The target is a nitroreductase family protein from Actinomycetes.

Target sequence: MTEISKIISGRWSPREYDPDFSISSEEMNQLLEAARWAPSAMNTQEWWFVPGIRGDKNYEVLRRAVAGFSDWALDASGLILNIHQEYPSRHGLDFGPYDLGSAVQNMLLQAEVMGLHMRPFATFDRELVSREFQIAAPYVPFTMCTVGKAPAGLTKDRERKPLQQLLWENHQA

Starting nanobody (VHH), numbered sequentially along the chain: QVQLQESGGGLVQAGGSLRLSCAASGSNFSFNDWTWYRQAPGKQREWVATMFFNGFTFYASSVEGRFTLSRDNAKNTVYLQMNSLKPEDTAVYYCNLLKPPKQYWGQGTQVTVSS

In silico complex, binder last:
């Protein structure tokens, strides 16, 4: 058995949030600071975020983009739109979504440290957010995150493939 | 208010060189990326090159080795040195600057490469 940090193994993505919990702007800034320290190809940091806290102008736009697409997310205290830059690839690779994923993962782990819960998701009105936030090519509204607190007593064990099944082995019979 | 002005376009023989400039005003741009696009008649605008805030540069394969980005931070200006020009490089060249939540575009400068 391989031991790892409980922050990594213990975090999970809730489908419900306490609608009475309110994240502070300081807590949101801590999540964004964690994202800021993620690695990126050649340190180009081609990621951007639109954070919204329930009651602010960004949140009102983001909740309209979520409504009818991911209604479970509407109880979250915060919504974050995750944006990357799309470039013609280097050596056939586009690192935009890859680097954004690193930044988002830092946020997820930071949230766990802070006793918050986050869920990344991809089902929302991209045309609405692009129009309202003036996001145009080469920038892509890729995913969103909810942030808040799950109701007490909710946990979920997650099934994970055995470690050996992640290894790409070139063993011929 | 952020404004971009391209300059340095013109008519040049194949094999020649031009240097384009994009000067920005109205803000501090030390953490912003600069991109050149071009658009030939009847074609869609295509990406040419990007200078990231940290000085790294990426080039489209069609121009790599021939075009070089540089900048002068004191003048808020990015330069595109275009060498070994080909007729296929004929286009209006546009400068783009991302300063979230907005992208800013210049008016464009015509480059014409004759054979």
């Amino acid at each position: 058995m391989t031991e790892i940090s409980k922050i990594i193994s213990g975090r999970w993505s809730p489908r419900e949030y306490d609608p009475d919990f309110s994240i502070s702007s300081e807590e949101m800034n801590q999540l964004l600071e964690a994202a800021r320290w993620a690695p990126s190809a050649m340190n180009t940091q081609e990621w951007w975020f639109v954070p919204g806290i329930r009651g602010d102008k960004n949140y009102e736009v983001l909740r309209r983009a979520v409504a009818g697409f991911s209604d479970w997310a509407l109880d979250a205290s915060g919504l974050i739109l995750n944006i990357h830059q799309e470039y013609p690839s280097r050596h056939g690779l586009d690192f935009g979504p890859y680097d954004l994923g690193s930044a988002v993962q830092n946020m997820l782990l930071q949230a766990e440290v802070m006793g918050l819960h986050m869920r990344p998701f991809a089902t929302f009105d991209r045309e609405l957010v692009s129009r309202e936030f003036q996001i145009a090519a080469p920038y892509v509204p890729f995913t969103m995150c909810t942030v808040g607190k799950a109701p007490a007593g909710l946990t979920k064990d997650r099934e994970r493939k055995p470690l050996q099944q992640l290894l790409w082995e070139n063993h011929q019979a | 208010q952020v404004q971009l002005q391209e300059s340095g376009g013109g008519l040049v023989q194949a094999g020649g060189s031009l240097r384009l400039s994009c000067a920005a005003s109205g803000s501090n741009f030390s953490f912003n990326d600069w991109t050149w696009y071009r658009q030939a008649p009847g074609k869609q605008r295509e990406w040419v090159a990007t200078m990231f805030f940290n000085g790294f540069t990426f080039y489209a394969s069609s121009v790599e080795g021939r075009f070089t980005l540089s900048r002068d931070n004191a003048k808020n200006t990015v330069y595109l040195q275009m060498n070994s020009l080909k007729p296929e490089d004929t286009a209006v060249y546009y400068c783009n600057l991302l300063k979230p939540p907005k992208q800013y575009w210049g008016q464009g400068t015509q480059v014409t490469v004759s054979s």

All structures and binding outcomes here are computed predictions, not measurements.

Problem: How does the starting nanobody fare with p.Phe53Thr and p.Asn54Leu in CDR2 and p.Gln103Phe in CDR3?

Solution: The variant is far less likely to bind, by the model. Originally, Phe53 rests against target Thr44 and Gln45, Asn54 hydrogen-bonds to the backbone of target Met42 and Asn43, and Gln103 meets target Tyr139. The variant cannot be placed reliably, but leucine's side chain cannot form those bonds, which may contribute.

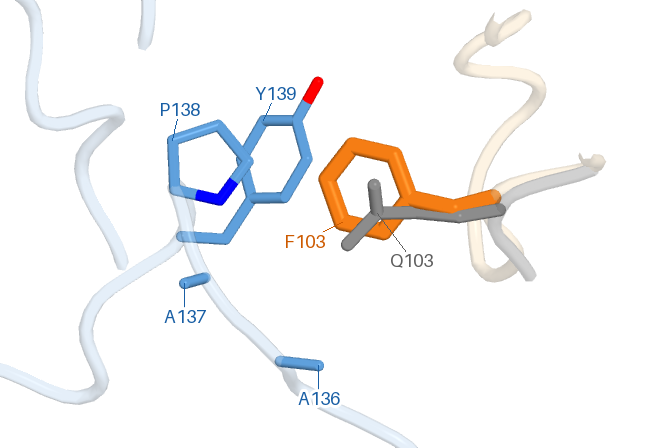
Here p.Gln103Phe is overlaid on the earlier pose near target Pro138 and Tyr139, with the old side chain gray, the new one orange and the target blue. These views use one predicted model apiece and draw its polar contacts as dashes; the description keeps to bonds found in a majority of the models.

Problem: What follows from p.Asn54Phe and p.Phe56Thr in CDR2, with p.Leu98Asn in CDR3?

Solution: Predicted affinity is much lower. Asn54 again loses its polar amide, while smaller polar residues replace Phe56, against target Met42, and Leu98, against target Trp48 and Tyr139. With no trustworthy pose, the losses cannot be separated.

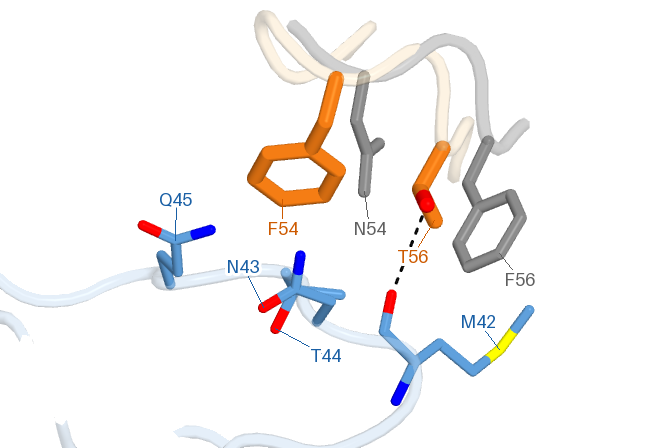
Substitutions p.Asn54Phe and p.Phe56Thr appear beside target Met42, Asn43 and Thr44.

Problem: What do p.Phe52Glu and p.Phe56Tyr, both in CDR2, do to the starting design?

Solution: The pair is predicted to be severely damaging. Phe52 lies against target Thr44 and Tyr87, and Phe56 against target Met42. The new geometry is uncertain, but glutamate may be a poor substitute for a ring, especially with acidic target Glu46 nearby.

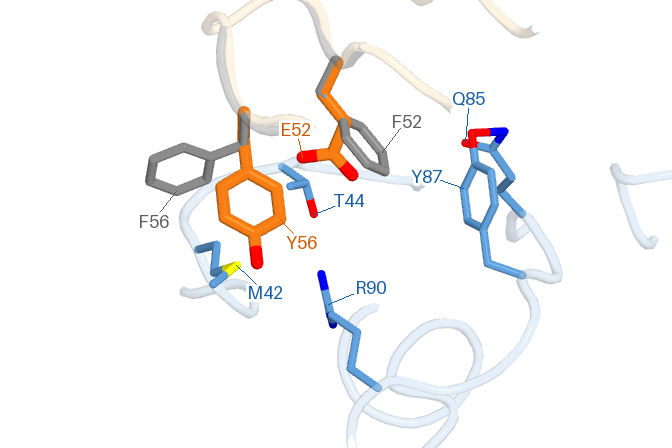
An overlay on the earlier pose shows p.Phe52Glu and p.Phe56Tyr with target Met42, Thr44 and Tyr87.

Problem: How does a variant with p.Asp33Pro in CDR1, p.Phe56Tyr and p.Leu98Tyr compare with the start?

Solution: It scores below the start. Asp33 only grazes target Trp48 and Gln85, whereas Phe56 and Leu98 sit firmly on the target. Proline restricts the backbone and both tyrosines add bulk, but no dependable pose shows which matters.

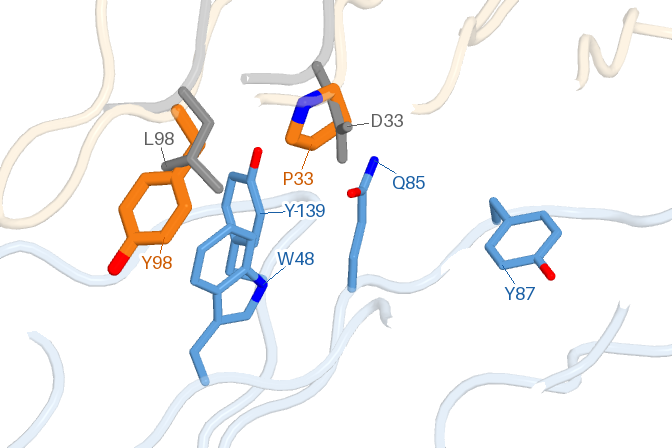
Target Trp48, Gln85 and Tyr139 are drawn with p.Leu98Tyr and p.Asp33Pro.

Problem: What is expected from p.Phe53Lys together with p.Leu98Pro?

Solution: Binding is less likely, by the model, and the arrangement is unresolved. A flexible, charged chain replaces the ring against target Thr44 and Gln45, and proline may not cover target Trp48 and Tyr139 as leucine does.

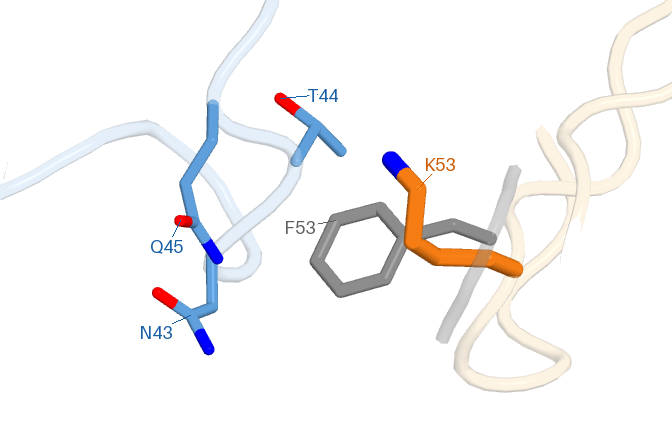
Substitution p.Phe53Lys is shown near target Thr44 and Gln45.

Problem: How does the start respond to p.Phe56Val and p.Phe58His in CDR2, plus p.Leu98Gln?

Solution: This variant scores far above it and becomes the best design so far. Val56 keeps the contact with target Met42 and adds Thr44. His58 lies against target Arg90, as phenylalanine did, and also hydrogen-bonds to it. Gln98 gives up target Trp48 but hydrogen-bonds to Tyr139, which binder Pro100 now contacts too. Adding polar bonds while retaining packing plausibly helps, though the three substitutions share the credit.

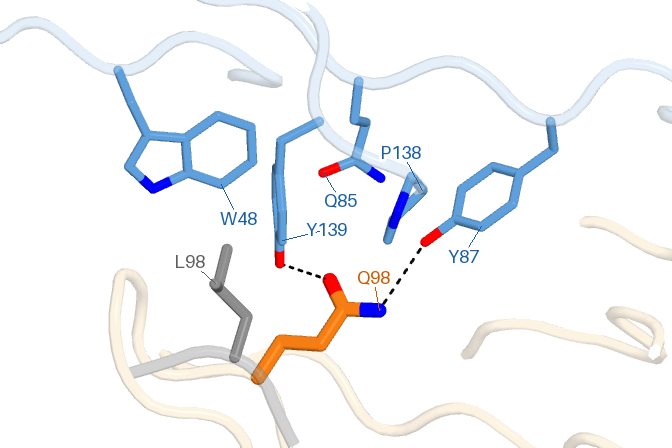
Target Trp48 and Tyr139 accompany p.Leu98Gln.

Problem: The best design so far receives p.Phe53Asn, p.Asn54Leu, p.Val56Phe and p.Tyr59Phe, all in CDR2. What happens?

Solution: Predicted affinity falls steeply, and no reliable pose emerges. Three substitutions alter the residues gripping target Met42 through Gln45, probably the main cost. Tyr59 bonds to target His91 backbone to backbone, which phenylalanine could in principle also do.

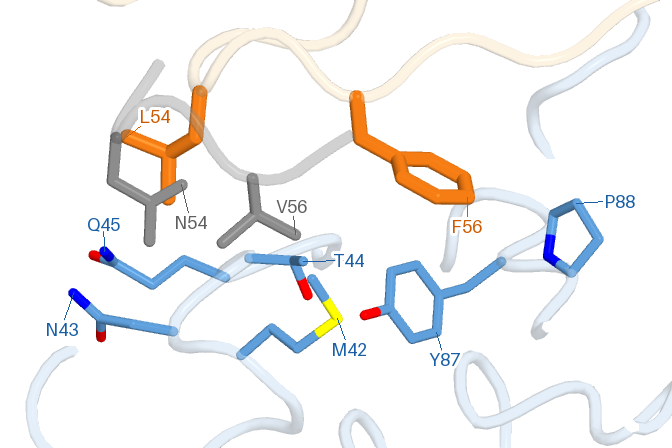
Substitutions p.Asn54Leu and p.Val56Phe are seen with target Met42, Asn43 and Thr44.

Problem: What is the effect of p.Thr50Lys, p.Val56Tyr and p.Tyr59Gly in CDR2, with p.Pro100Ile in CDR3?

Solution: The variant scores far below the best design so far. Thr50 only brushes target Tyr87, whereas Lys50 hydrogen-bonds to target Gln85. Tyr56 and Ile100 keep their predecessors' partners, but Gly59 loses the backbone bond to target His91. Glycine and isoleucine may loosen their loops, and the added bond does not rescue the design.

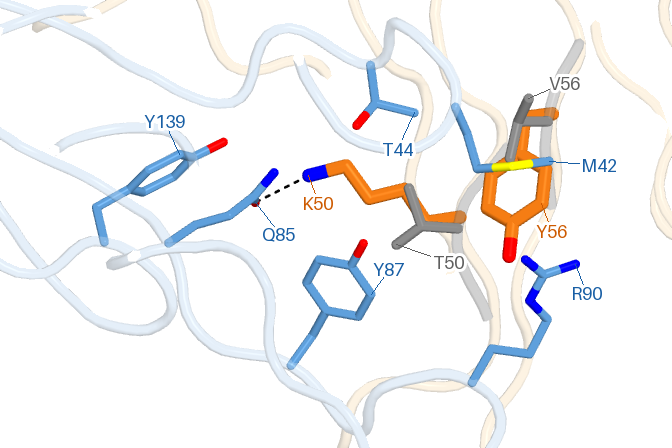
The view shows p.Val56Tyr and p.Thr50Lys among target Met42, Thr44, Gln85 and Tyr87.

Problem: How do p.Phe52Asn, p.Asn54Ser, p.Val56Asn and p.Gln103Tyr affect the best design so far?

Solution: Together they are predicted to be highly damaging. Phe52, against target Thr44 and Glu46, and Val56, against target Met42 and Thr44, both lose nonpolar surface. Serine may be too short for Asn54's bonds, while Gln103 only skims target Ala137 through Tyr139. The new contacts cannot be established.

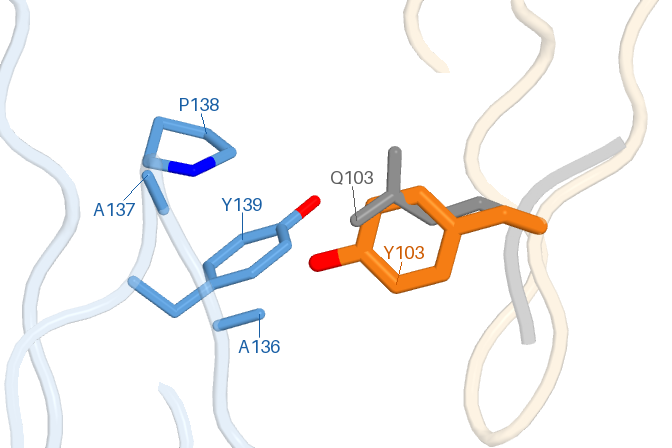
Overlaid on the earlier pose, p.Gln103Tyr appears with target Ala137, Pro138 and Tyr139.

Problem: Where does a variant with p.Asp33Val, p.Val56Ala, p.Tyr59Phe and p.Pro100Ala rank?

Solution: It is much less likely to bind, by the model, and lacks a credible pose. Asp33 has only a glancing contact with target Gln85. The alanines offer less surface where Val56 meets target Met42 and Thr44 and Pro100 meets target Trp48 and Tyr139, a possible cause.

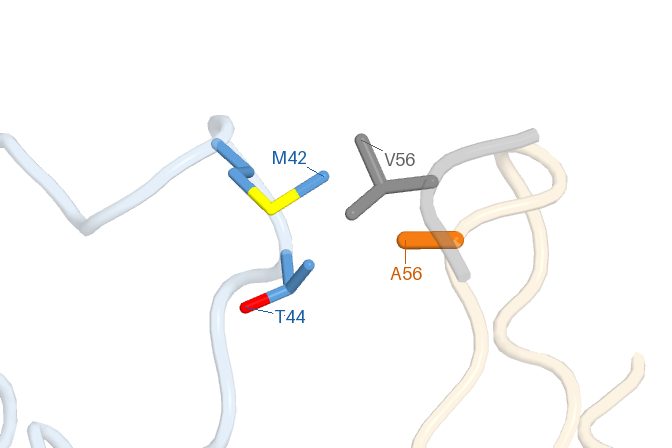
Target Met42 and Thr44 are shown with p.Val56Ala.

Problem: What results from p.Phe53Asn with p.Tyr59Leu?

Solution: The predicted affinity is far lower, with no well-defined complex. Leucine retains the backbone groups through which Tyr59 bonds to target His91, so suspicion falls on losing Phe53's ring from target Thr44 and Gln45. An indirect effect of Leu59 remains possible.

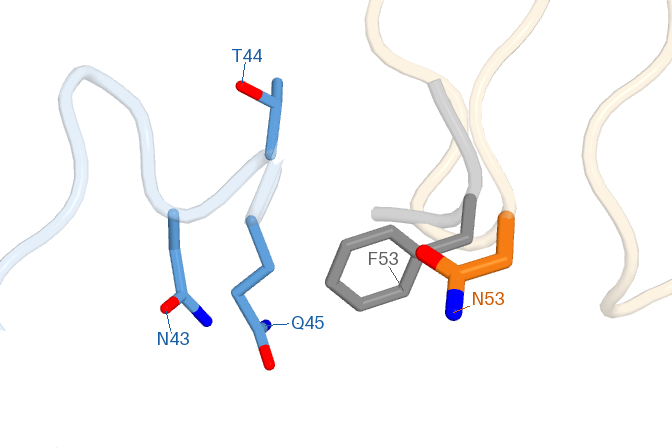
Substitution p.Phe53Asn appears beside target Asn43, Thr44 and Gln45.

Problem: How does the best design so far fare with p.Phe52His and p.His58Ala?

Solution: The pair is predicted to be advantageous, and both substitutions carry forward. His52 keeps phenylalanine's contacts with target Thr44 and Glu46. Ala58 still touches target Arg90 without the hydrogen bond, and binder Thr50 gains a bond to target Tyr87. A polar ring may suit the surface near Glu46, and the bond from position 58 appears dispensable here.

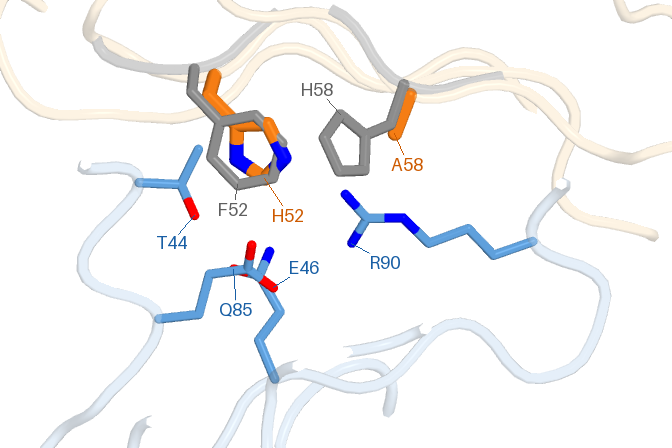
Substitutions p.Phe52His and p.His58Ala are drawn with target Thr44, Glu46 and Arg90.

Problem: What comes of adding p.Phe29Val and p.Thr35Leu in CDR1, with p.Ala58His and p.Tyr59Thr?

Solution: The variant scores above its parent and is now the best design so far. The nanobody shifts on the target. Leu35 reaches target Pro138 and Tyr139, whereas threonine only grazed Tyr87. His58 leaves target Arg90 to hydrogen-bond with Glu46 and rest on Tyr87. Thr59 loses the target His91 bond and just brushes Pro88, and position 29 makes no lasting contact either way.

In the framework, Tyr37 bonds to the backbone of target Ala137, and Trp47 trades target Arg90 for Pro88 and Pro138. Binder Ser61 and Glu64 lose target Ser89 and His91, respectively. The new contacts apparently outweigh these losses.

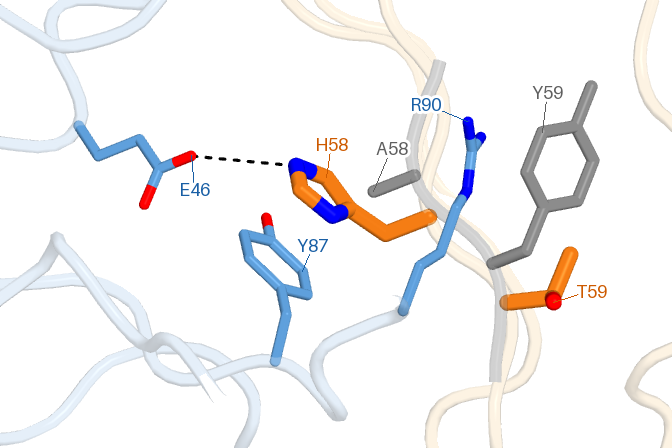
Target Glu46, Tyr87 and Arg90 are shown with p.Ala58His and p.Tyr59Thr.

Problem: How does this design respond to p.Asp33His, p.His52Thr, p.Gln98Trp and p.Pro100Ile?

Solution: Binding becomes far less likely, by the model. His52 now contacts target Thr44, Glu46 and Tyr87 and hydrogen-bonds to Glu46, a role threonine may be too small to fill. Gln98 and Pro100 both rest on target Trp48, where larger replacements could crowd, and Asp33 remains peripheral. The variant's pose is too uncertain to check these ideas.

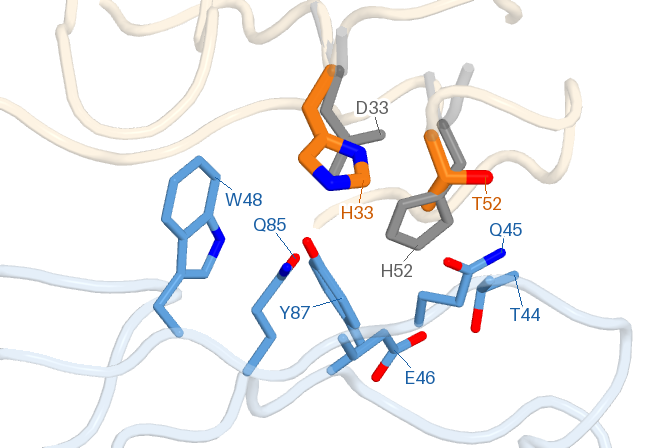
An overlay on the earlier pose shows p.His52Thr and p.Asp33His near target Thr44, Glu46 and Gln85.

Problem: What do p.Phe31Lys in CDR1, p.Thr59Tyr, p.Gln98Pro and p.Gln103His do?

Solution: They lower the predicted affinity. Position 31 stays off the target, and Tyr59, like threonine, only skims target Pro88. Pro98 keeps target Trp48 but loses Tyr139, which His103 picks up in place of glutamine's faint contact with target Gln134. Binder Leu35, His52 and Phe53 also lose target Tyr139, Tyr87 and Thr44, respectively, suggesting a generally looser fit.

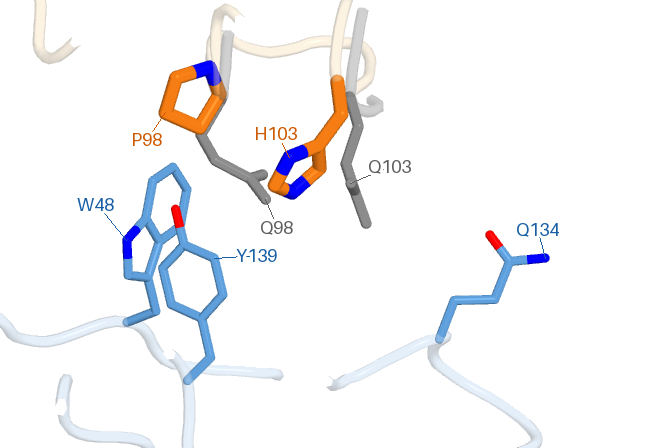
Substitutions p.Gln98Pro and p.Gln103His appear with target Trp48, Gln134 and Tyr139.

Problem: What is the outcome of p.Leu35Phe with the CDR2 substitutions p.Phe53Trp, p.Thr57Phe and p.Thr59Ile?

Solution: The variant scores far below the best design so far. Phe35 keeps target Pro138 but loses Tyr139. Trp53 stays on target Gln45 and swaps packing on Thr44 for a bond to its backbone. Phe57 loses threonine's backbone bond to target Arg90, and Ile59 makes no stable contact.

Binder Tyr37 releases target Ala137, and Trp47 moves from target Pro88 and Pro138 to Arg90. Binder His52 gains a bond to target Tyr87 and Ser61 meets target His91, but the added bulk seems to dislodge the framework.

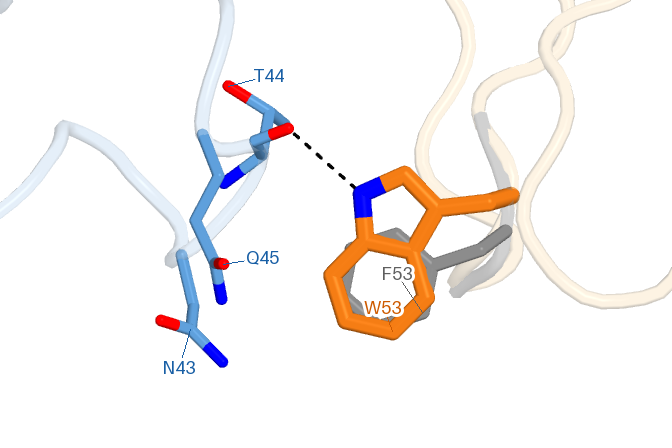
Target Asn43, Thr44 and Gln45 are drawn beside p.Phe53Trp.

Problem: How do p.Leu35Gly, p.Val56Leu and p.Thr59Ala change the prediction?

Solution: They are predicted to be very damaging, leaving no convincing pose. Glycine removes the side chain against target Pro138 and Tyr139, and leucine may fit target Met42 and Thr44 less well than valine. Thr59 has little direct contact to lose.

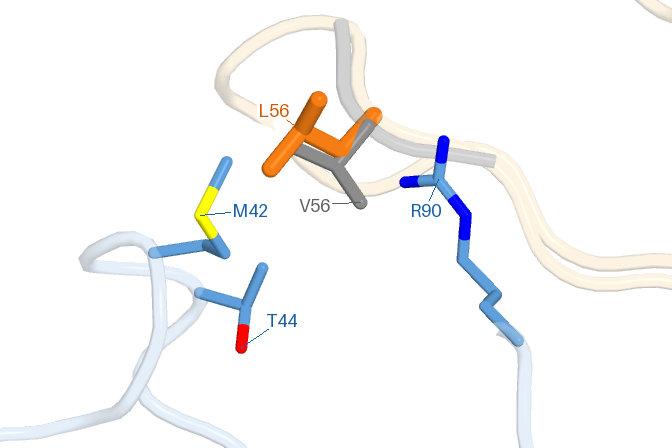
Substitution p.Val56Leu is shown with target Met42, Thr44 and Arg90.

Problem: What happens with p.Asp33Ser and p.Thr50Leu?

Solution: Predicted affinity drops sharply. Ser33 grazes target Gln85, as aspartate did, and also Glu46. Leu50 still rests on target Tyr87 but lacks threonine's hydrogen bond to it. Binder Leu35 loses target Tyr139, Trp47 loses target Tyr87, and His58 loses its bond to target Glu46. Thr50's small size and hydroxyl may help hold these contacts in register.

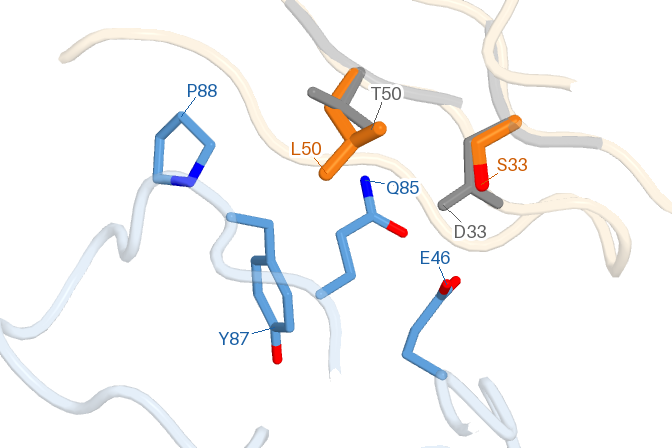
With the old binder laid onto the new pose, p.Thr50Leu and p.Asp33Ser appear near target Glu46, Gln85 and Tyr87.

The overall best design carries p.Phe29Val, p.Thr35Leu, p.Phe52His, p.Phe56Val, p.Phe58His, p.Tyr59Thr and p.Leu98Gln. It has a confidently modelled interface and is far more likely to bind than the start, by the model.

Final sequence: QVQLQESGGGLVQAGGSLRLSCAASGSNVSFNDWLWYRQAPGKQREWVATMHFNGVTHTASSVEGRFTLSRDNAKNTVYLQMNSLKPEDTAVYYCNLQKPPKQYWGQGTQVTVSS

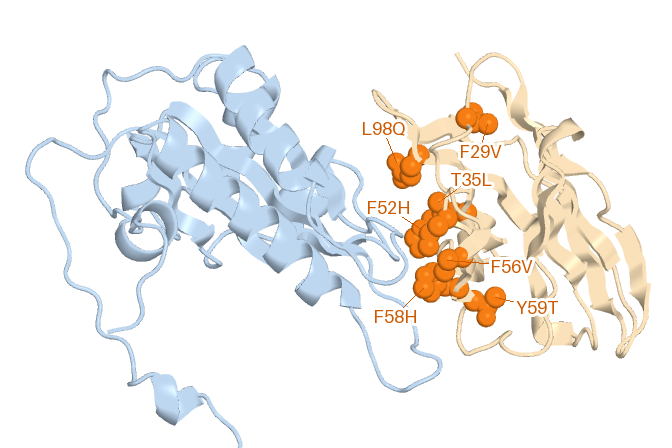
The final complex shows the target in pale blue, the binder in pale orange and side chains differing from the start as orange spheres.

Every variant combines substitutions, so the preferences at single positions are inferences. Along the target loop from Met42 to Gln45, the predictions favor the binder's Phe53 ring, the Asn54 amide for bonding to the backbone, and a compact, nonpolar Val56. Around target Glu46 and Tyr87, they favor side chains that both pack and hydrogen-bond: His52, His58 and the small Thr50. The backbone of binder Thr57 adds a bond to target Arg90.

On target Trp48, Pro138 and Tyr139, they favor medium-sized residues: the aliphatic Leu35, the polar Gln98 and the rigid Pro100. Framework Trp47 and Tyr37 complete the interface by covering target Tyr87, Pro88 and Pro138 and bonding to the Ala137 backbone.

The predictions argue against replacing binder Phe53, Asn54, Thr50 or Pro100, removing the ring at position 52, or putting bulky aromatics at 35, 56 and 98. Even Asp33, with little contact, is replaced only in variants that score lower. An extra hydrogen bond appears worthwhile only when the surrounding fit is preserved.